Fitting a minibinder to an acidic, aromatic site on a phage protein

A surface that mixes acidic side chains with exposed aromatic rings poses an awkward chemical problem. Covering the rings shields them from water, which is favorable, but it can also strip water from the neighboring carboxylates, which is costly. The target here, a phage protein from Morganellaceae or possibly one domain of it, presented such a surface to a helical minibinder of 75 residues. Every structure and binding outcome below was computed rather than measured.

Target sequence: MINNSFHLTQIIASVWGDPSDITDAIWQAGYRKPERGEKEIAALTIDIMEGVPDIVPYNLRPKNLDDILSWELNDIIFDATWSDKVTPAGVAKIILENGYQKGGE

Starting binder sequence: PSIPEMLKELIKEGNPEQNKFLIQQLEAFQEWRKTKSEKVKKRLKDLMRWFFRLFPDFQTDEMREALKMILKEIN

The first design made the substitution F21I in the binder's second helix, where Phe21 lay against the target's Pro53, Ile55 and Val56. Following this change, the binder was predicted to bind about as strongly as before. Ile21 reached only Ile55, suggesting that the ring's wider coverage was dispensable in this setting. The starting design stayed in place.

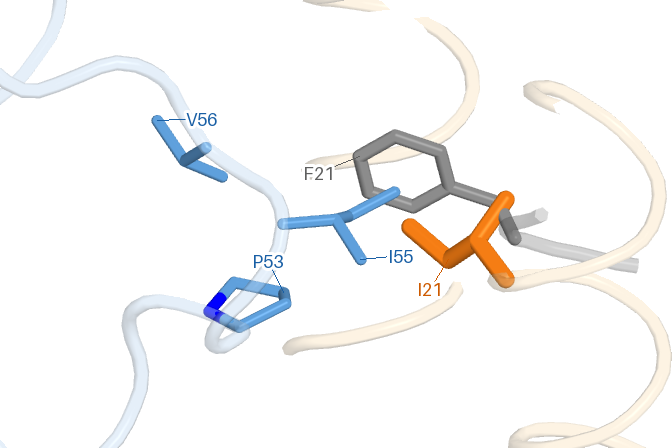
F21I beside target Pro53, Ile55 and Val56, with the old side chain in gray, the new one in orange and target residues in blue. Here and below, any dashes link polar atoms that lie close in one sampled model; only those that persist from model to model count as bonds in the text.

The next design paired R53Q in the third helix with K68N in the fourth. Binder Arg53 had rested on target Trp71, while Lys68 formed a salt bridge with target Asp84. Set against the best design so far, the pair roughly matched it in predicted binding. Gln53 still met Trp71, and Asn68 touched target Trp82, perhaps offsetting the lost bridge. Neither was kept.

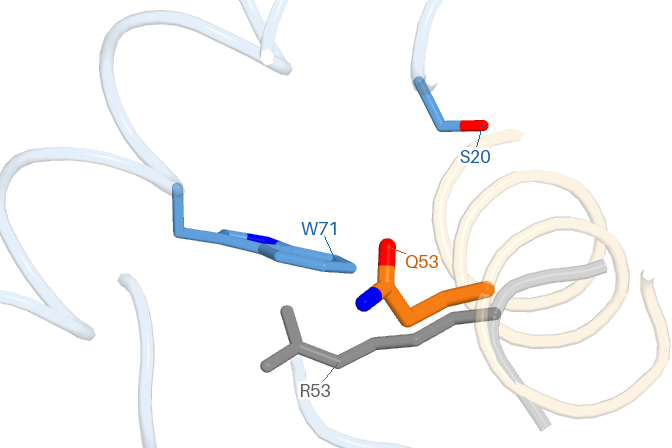
R53Q near target Ser20 and Trp71, with the old binder laid onto the new pose.

K42G and L67V came together. Lys42, in the third helix, had made a salt bridge to target Asp47 and a hydrogen bond to its backbone, and Leu67, in the fourth, touched target Trp82. Compared with the best design so far, the substitutions produced equivalent predicted binding and were set aside. Val67 still reached Trp82, while Gly42 had no lasting contact, so the link to Asp47 probably contributed little.

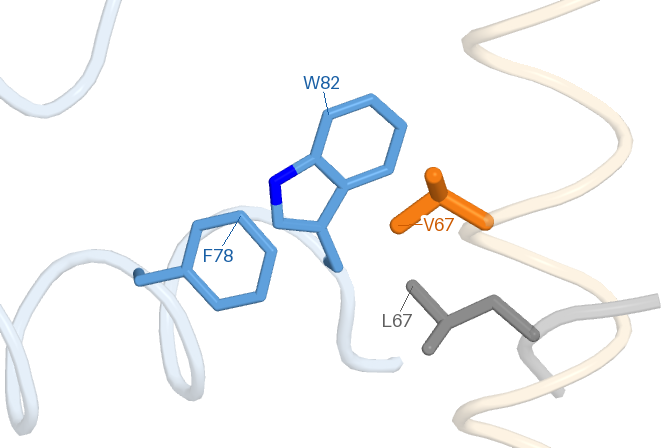
L67V beside target Phe78 and Trp82.

R49Y changed a third-helix arginine that lay across target Asp75 and Phe78 and paired with Asp79. With tyrosine there, the binder was expected to hold about as strongly as before. Tyr49 leaned on Phe78 and hydrogen-bonded to Asp79, while binder Arg53 picked up a salt bridge to Asp75. The exchange seemed to be an even one, and Arg49 stayed.

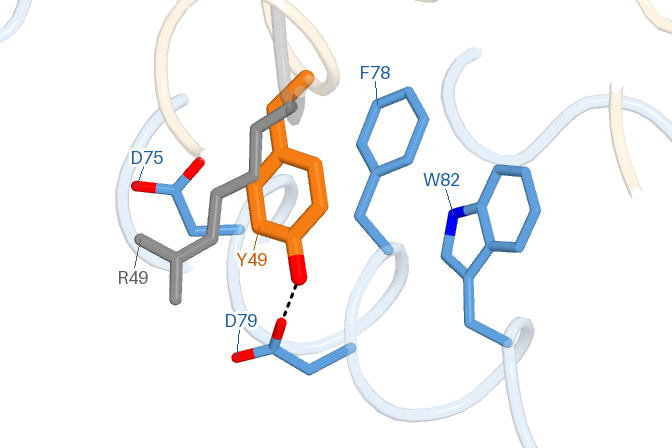
R49Y among target Asp75, Phe78, Asp79 and Trp82.

L67I and L71M altered two fourth-helix leucines, both resting on target Trp82. This design outperformed the best so far in the predictions. Both new residues kept that contact, and Met71 also reached target Phe78. Methionine's long, flexible side chain may have suited a surface spanning both rings, although neither substitution was tested alone. Both were carried forward.

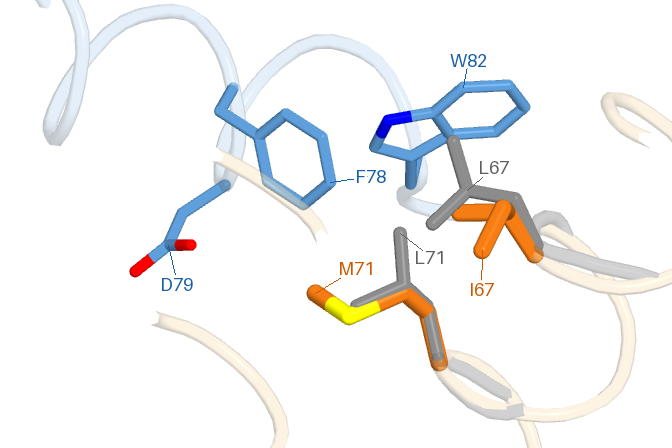
L67I and L71M near target Phe78, Asp79 and Trp82, with the old binder laid onto the new pose.

On this background, R49V replaced an arginine that now touched target Trp71 and Phe78 and formed salt bridges with Asp75 and Asp79. Valine gave computed binding equivalent to that of the best design so far and was not adopted. It retained only the aromatic contacts. The bridges may have been worth little, as often happens when charged groups must give up water to pair.

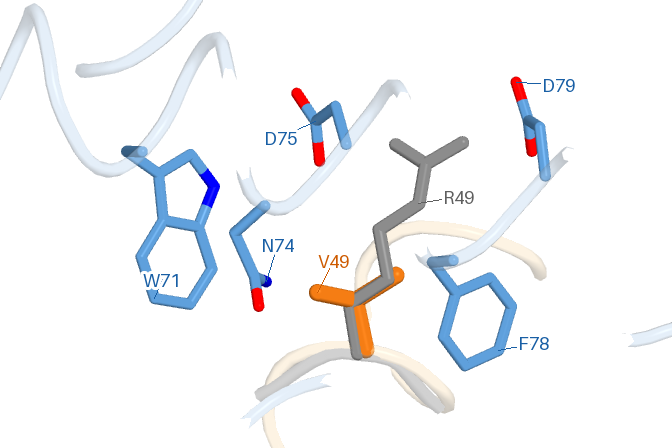
R49V among target Trp71, Asp75, Phe78 and Asp79.

R49A cut the same arginine, with its aromatic contacts and salt bridges, back to a methyl group. Following this substitution, the binder was predicted to bind more strongly. Ala49 still touched target Trp71 and Phe78, while binder Phe52 gained contact with target Asp18 and binder Arg53 hydrogen-bonded to target Asn74. Since tyrosine and valine had also removed the charge without benefit, the likelier explanation was alanine's small size or its preference for helices, either of which could help seat the third helix. Ala49 was kept.

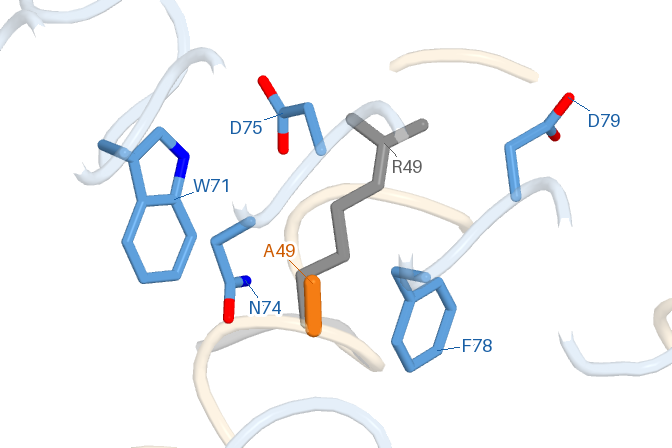
R49A among target Trp71, Asn74, Asp75, Phe78 and Asp79.

The next design combined K20M in the second helix with L47F in the third. Lys20 had touched target Ile55, and Leu47 target Pro53. Against the best design so far, the pair underperformed in predicted binding and was dropped. Met20 and Phe47 kept the same partners, so the contacts did not explain the decline.

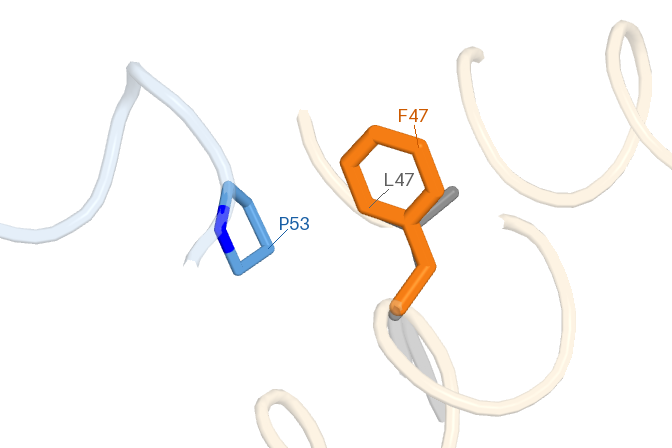
L47F beside target Pro53.

L47E and K68R changed that same leucine on target Pro53, along with a lysine that now only grazed target Trp82 and Asp84. They produced looser modelled binding than the best design so far and were discarded. Glu47 still met Pro53 and Arg68 lay on Trp82, but binder Phe21 lost target Val56 and binder Leu54 lost target Leu60. A carboxylate may have been unwelcome against the nonpolar proline, though its effect could not be separated from that of Arg68.

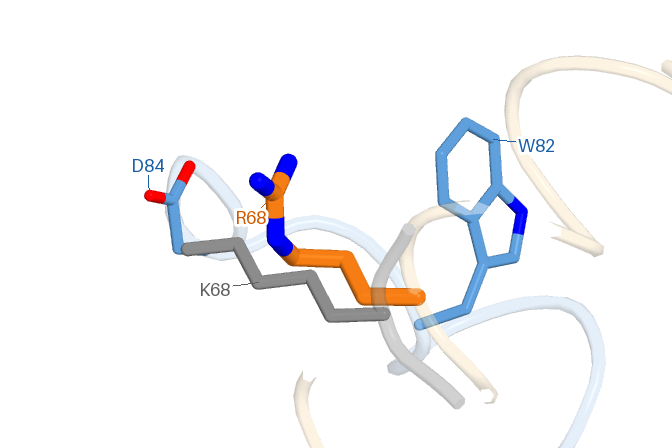
K68R near target Trp82 and Asp84.

F52T and L54I both fell in the third helix, where Phe52 contacted target Asp18 and Trp82, and Leu54 contacted target Val56 and Leu60. Afterward, the binder was predicted to bind about as strongly as before. Thr52 merely brushed target Ser20 and Phe78, and Ile54 kept only Leu60. New contacts from binder Gln59 to Asp18 and binder Ile67 to Phe78 may have compensated. Neither substitution was retained.

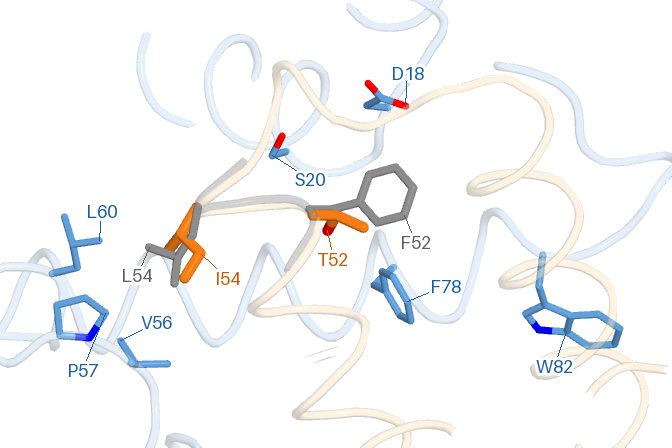
F52T and L54I with target Asp18, Ser20, Val56, Leu60, Phe78 and Trp82.

M48Y and F52K replaced a third-helix methionine on target Phe78 and the phenylalanine spanning target Asp18 and Trp82. In predicted binding, this design fell far below the best so far and was dropped. Tyr48 stayed on Phe78, but Lys52 met target Pro19 instead, and binder positions 52, 64 and 67 all lost Trp82. Uncovering that ring was a plausible cause, perhaps prompted by the new charge, although the bulkier tyrosine could also have contributed.

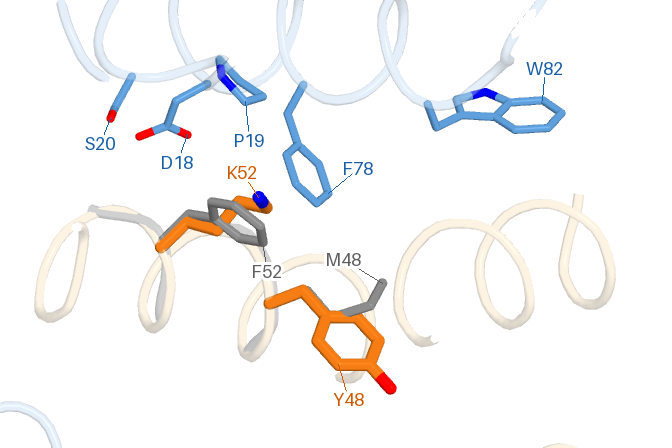
M48Y and F52K with target Asp18, Pro19, Phe78 and Trp82.

F21L was tried with N75Q. Phe21 covered target Pro53, Ile55 and Val56, while Asn75, at the binder's end, hardly reached target Asp79. Compared with the best design so far, the pair gave looser predicted binding and was not kept. Leu21 lost Val56, Gln75 had no stable partner, and binder Leu54 came away from target Leu60. Thinner nonpolar packing might have mattered, but isoleucine had earlier been tolerated at position 21, so losing the ring was not a sufficient explanation.

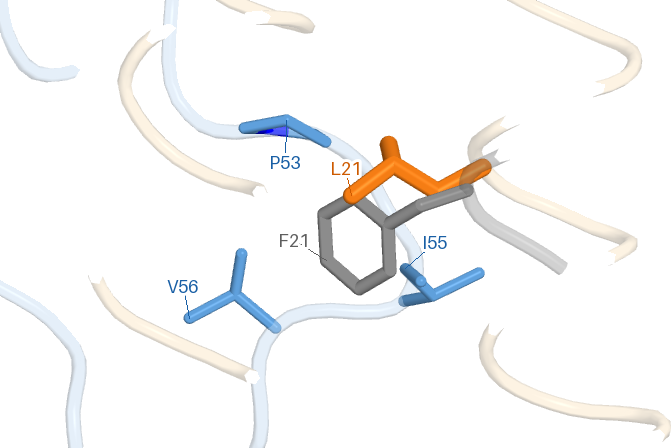
F21L beside target Pro53, Ile55 and Val56.

W50M changed a third-helix tryptophan that sat among target Val52, Pro53, Val56, Pro62 and Trp71. Following this single substitution, the binder was predicted to bind far more weakly. Met50 reached neither Val56 nor Pro62, and new hydrogen bonds from the binder's backbone to target Asn74 and Ser20 did not make up the difference. The broad, rigid indole apparently filled this hollow in a way that a slender chain could not. Trp50 stayed.

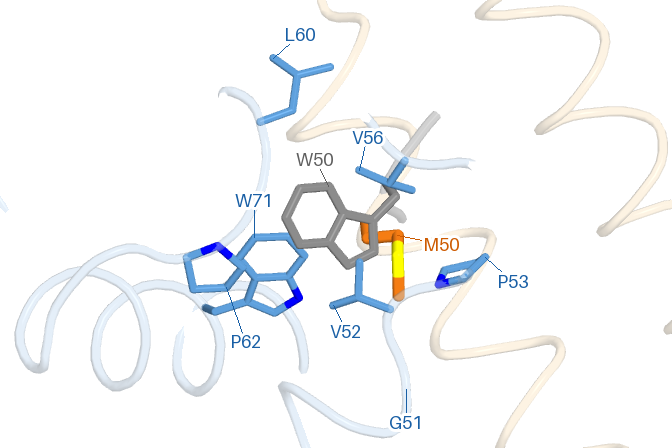
W50M among target Val52, Pro53, Val56, Pro62 and Trp71.

I23Q and D46N came next. Ile23, in the second helix, had no regular contact with the target, whereas Asp46, in the third, touched target Gly51 and sat near the like charge of target Asp75. The pair matched the best design so far in the predictions and was left behind. Gln23 remained out of contact, while Asn46 removed the charge and hydrogen-bonded to the backbone of Gly51, with no evident net benefit.

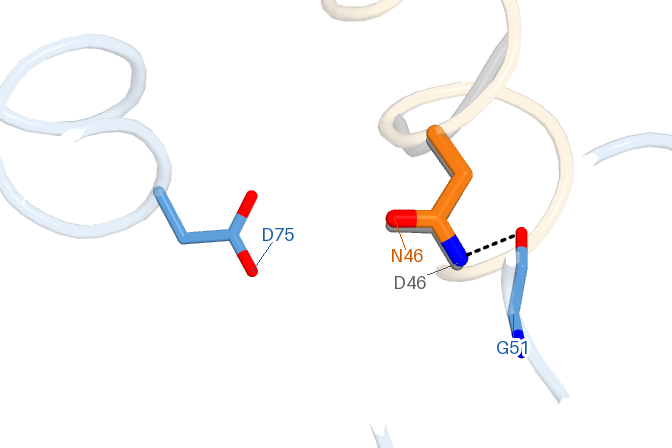
D46N near target Gly51 and Asp75.

F52I was combined with Q59M. Phe52 lay against target Asp18 and Trp82, and Gln59, in a binder loop, only skimmed Asp18. Relative to the best design so far, these substitutions produced tighter predicted binding. Ile52 fitted against target Pro19, Phe78 and Trp82, Met59 settled on Asp18, and binder Lys45 and Ile67 both gained Phe78. A compact, branched hydrophobe may have let the helices gather around the target's rings, though the methionine could share the credit. Both were carried forward.

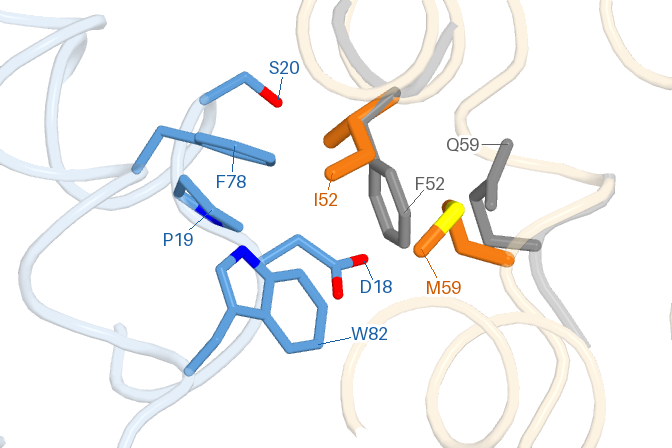
F52I and Q59M with target Asp18, Pro19, Phe78 and Trp82.

D46N was then made alone, with Asp46 still against target Gly51 and close to target Asp75. The resulting binder was expected to bind about as strongly as before. Asn46 again bonded to the Gly51 backbone, and binder Lys42 gained a salt bridge to target Asp47. The repulsion was probably mild, and the new hydrogen bond may simply have replaced one to water. Asp46 remained.

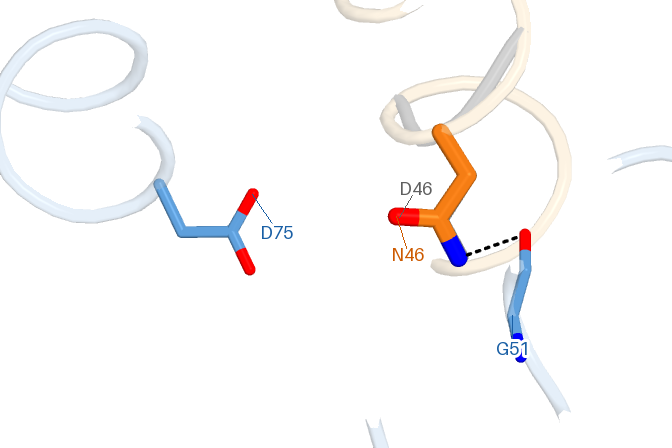
D46N beside target Gly51 and Asp75.

K20W and W50M changed a lysine at the fringe of target Ile55 and the tryptophan enclosed by target Val52, Pro53, Val56, Pro62 and Trp71. This design underperformed the best so far by a wide predicted margin and was rejected. Trp20 lay on Pro53 and Ile55, but binder Phe21 and Gln24 lost Ile55, and Met50 again missed Val56 and Pro62. Given the result for W50M alone, the underfilled hollow was the likely cause, and a tryptophan added elsewhere did not rescue it.

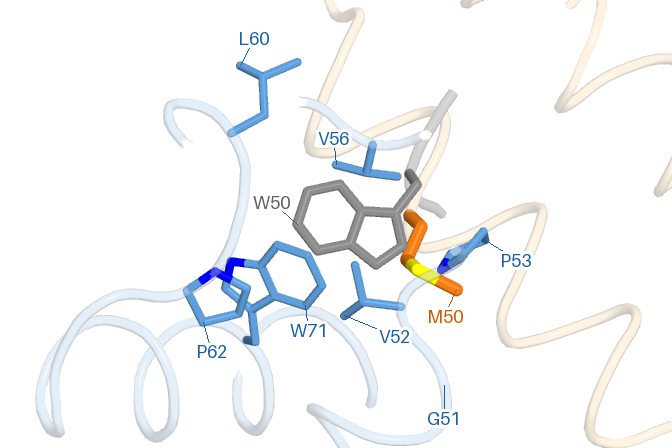
W50M among target Gly51, Val52, Pro53, Val56, Pro62 and Trp71.

The best design overall carried R49A, F52I, Q59M, L67I and L71M. It ranked far above the start in predicted binding, and its interface was modelled with confidence.

Final binder sequence: PSIPEMLKELIKEGNPEQNKFLIQQLEAFQEWRKTKSEKVKKRLKDLMAWFIRLFPDFMTDEMREAIKMIMKEIN

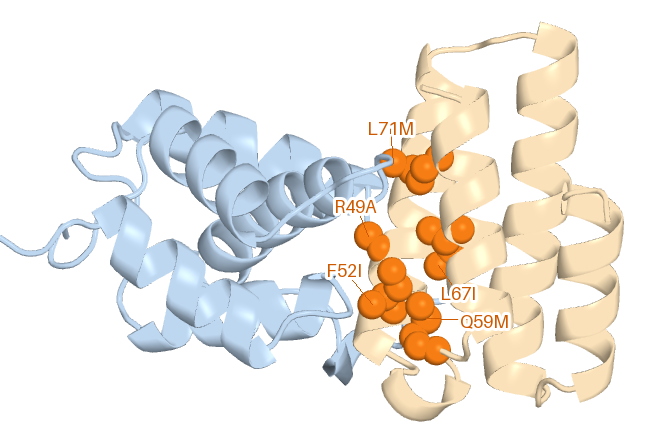
The whole final complex, with the target in pale blue, the binder in pale orange and side chains that differ from the start as orange spheres.

For this target, the predictions favored a largely nonpolar interface built on the binder's third and fourth helices. The clearest preferences were tryptophan at binder position 50, reaching target Val56 and Pro62, and alanine at 49, against target Trp71 and Phe78. Around target Phe78 and Trp82, they favored isoleucine at binder positions 52 and 67 and methionine at 71, with another methionine at 59 on target Asp18, although these were only tested in pairs. Binder Phe21 and Leu47 were reasonable choices for covering the target loop around Pro53, on less direct evidence.

The predictions argued against trading the binder's Trp50 for a slimmer side chain and, more tentatively, against glutamate or phenylalanine at 47 and lysine at 52. Despite the site's many acids, removing salt bridges or relieving a like-charge pairing made little difference in itself. What the models mainly rewarded was a close fit to the target's rings and nonpolar hollow.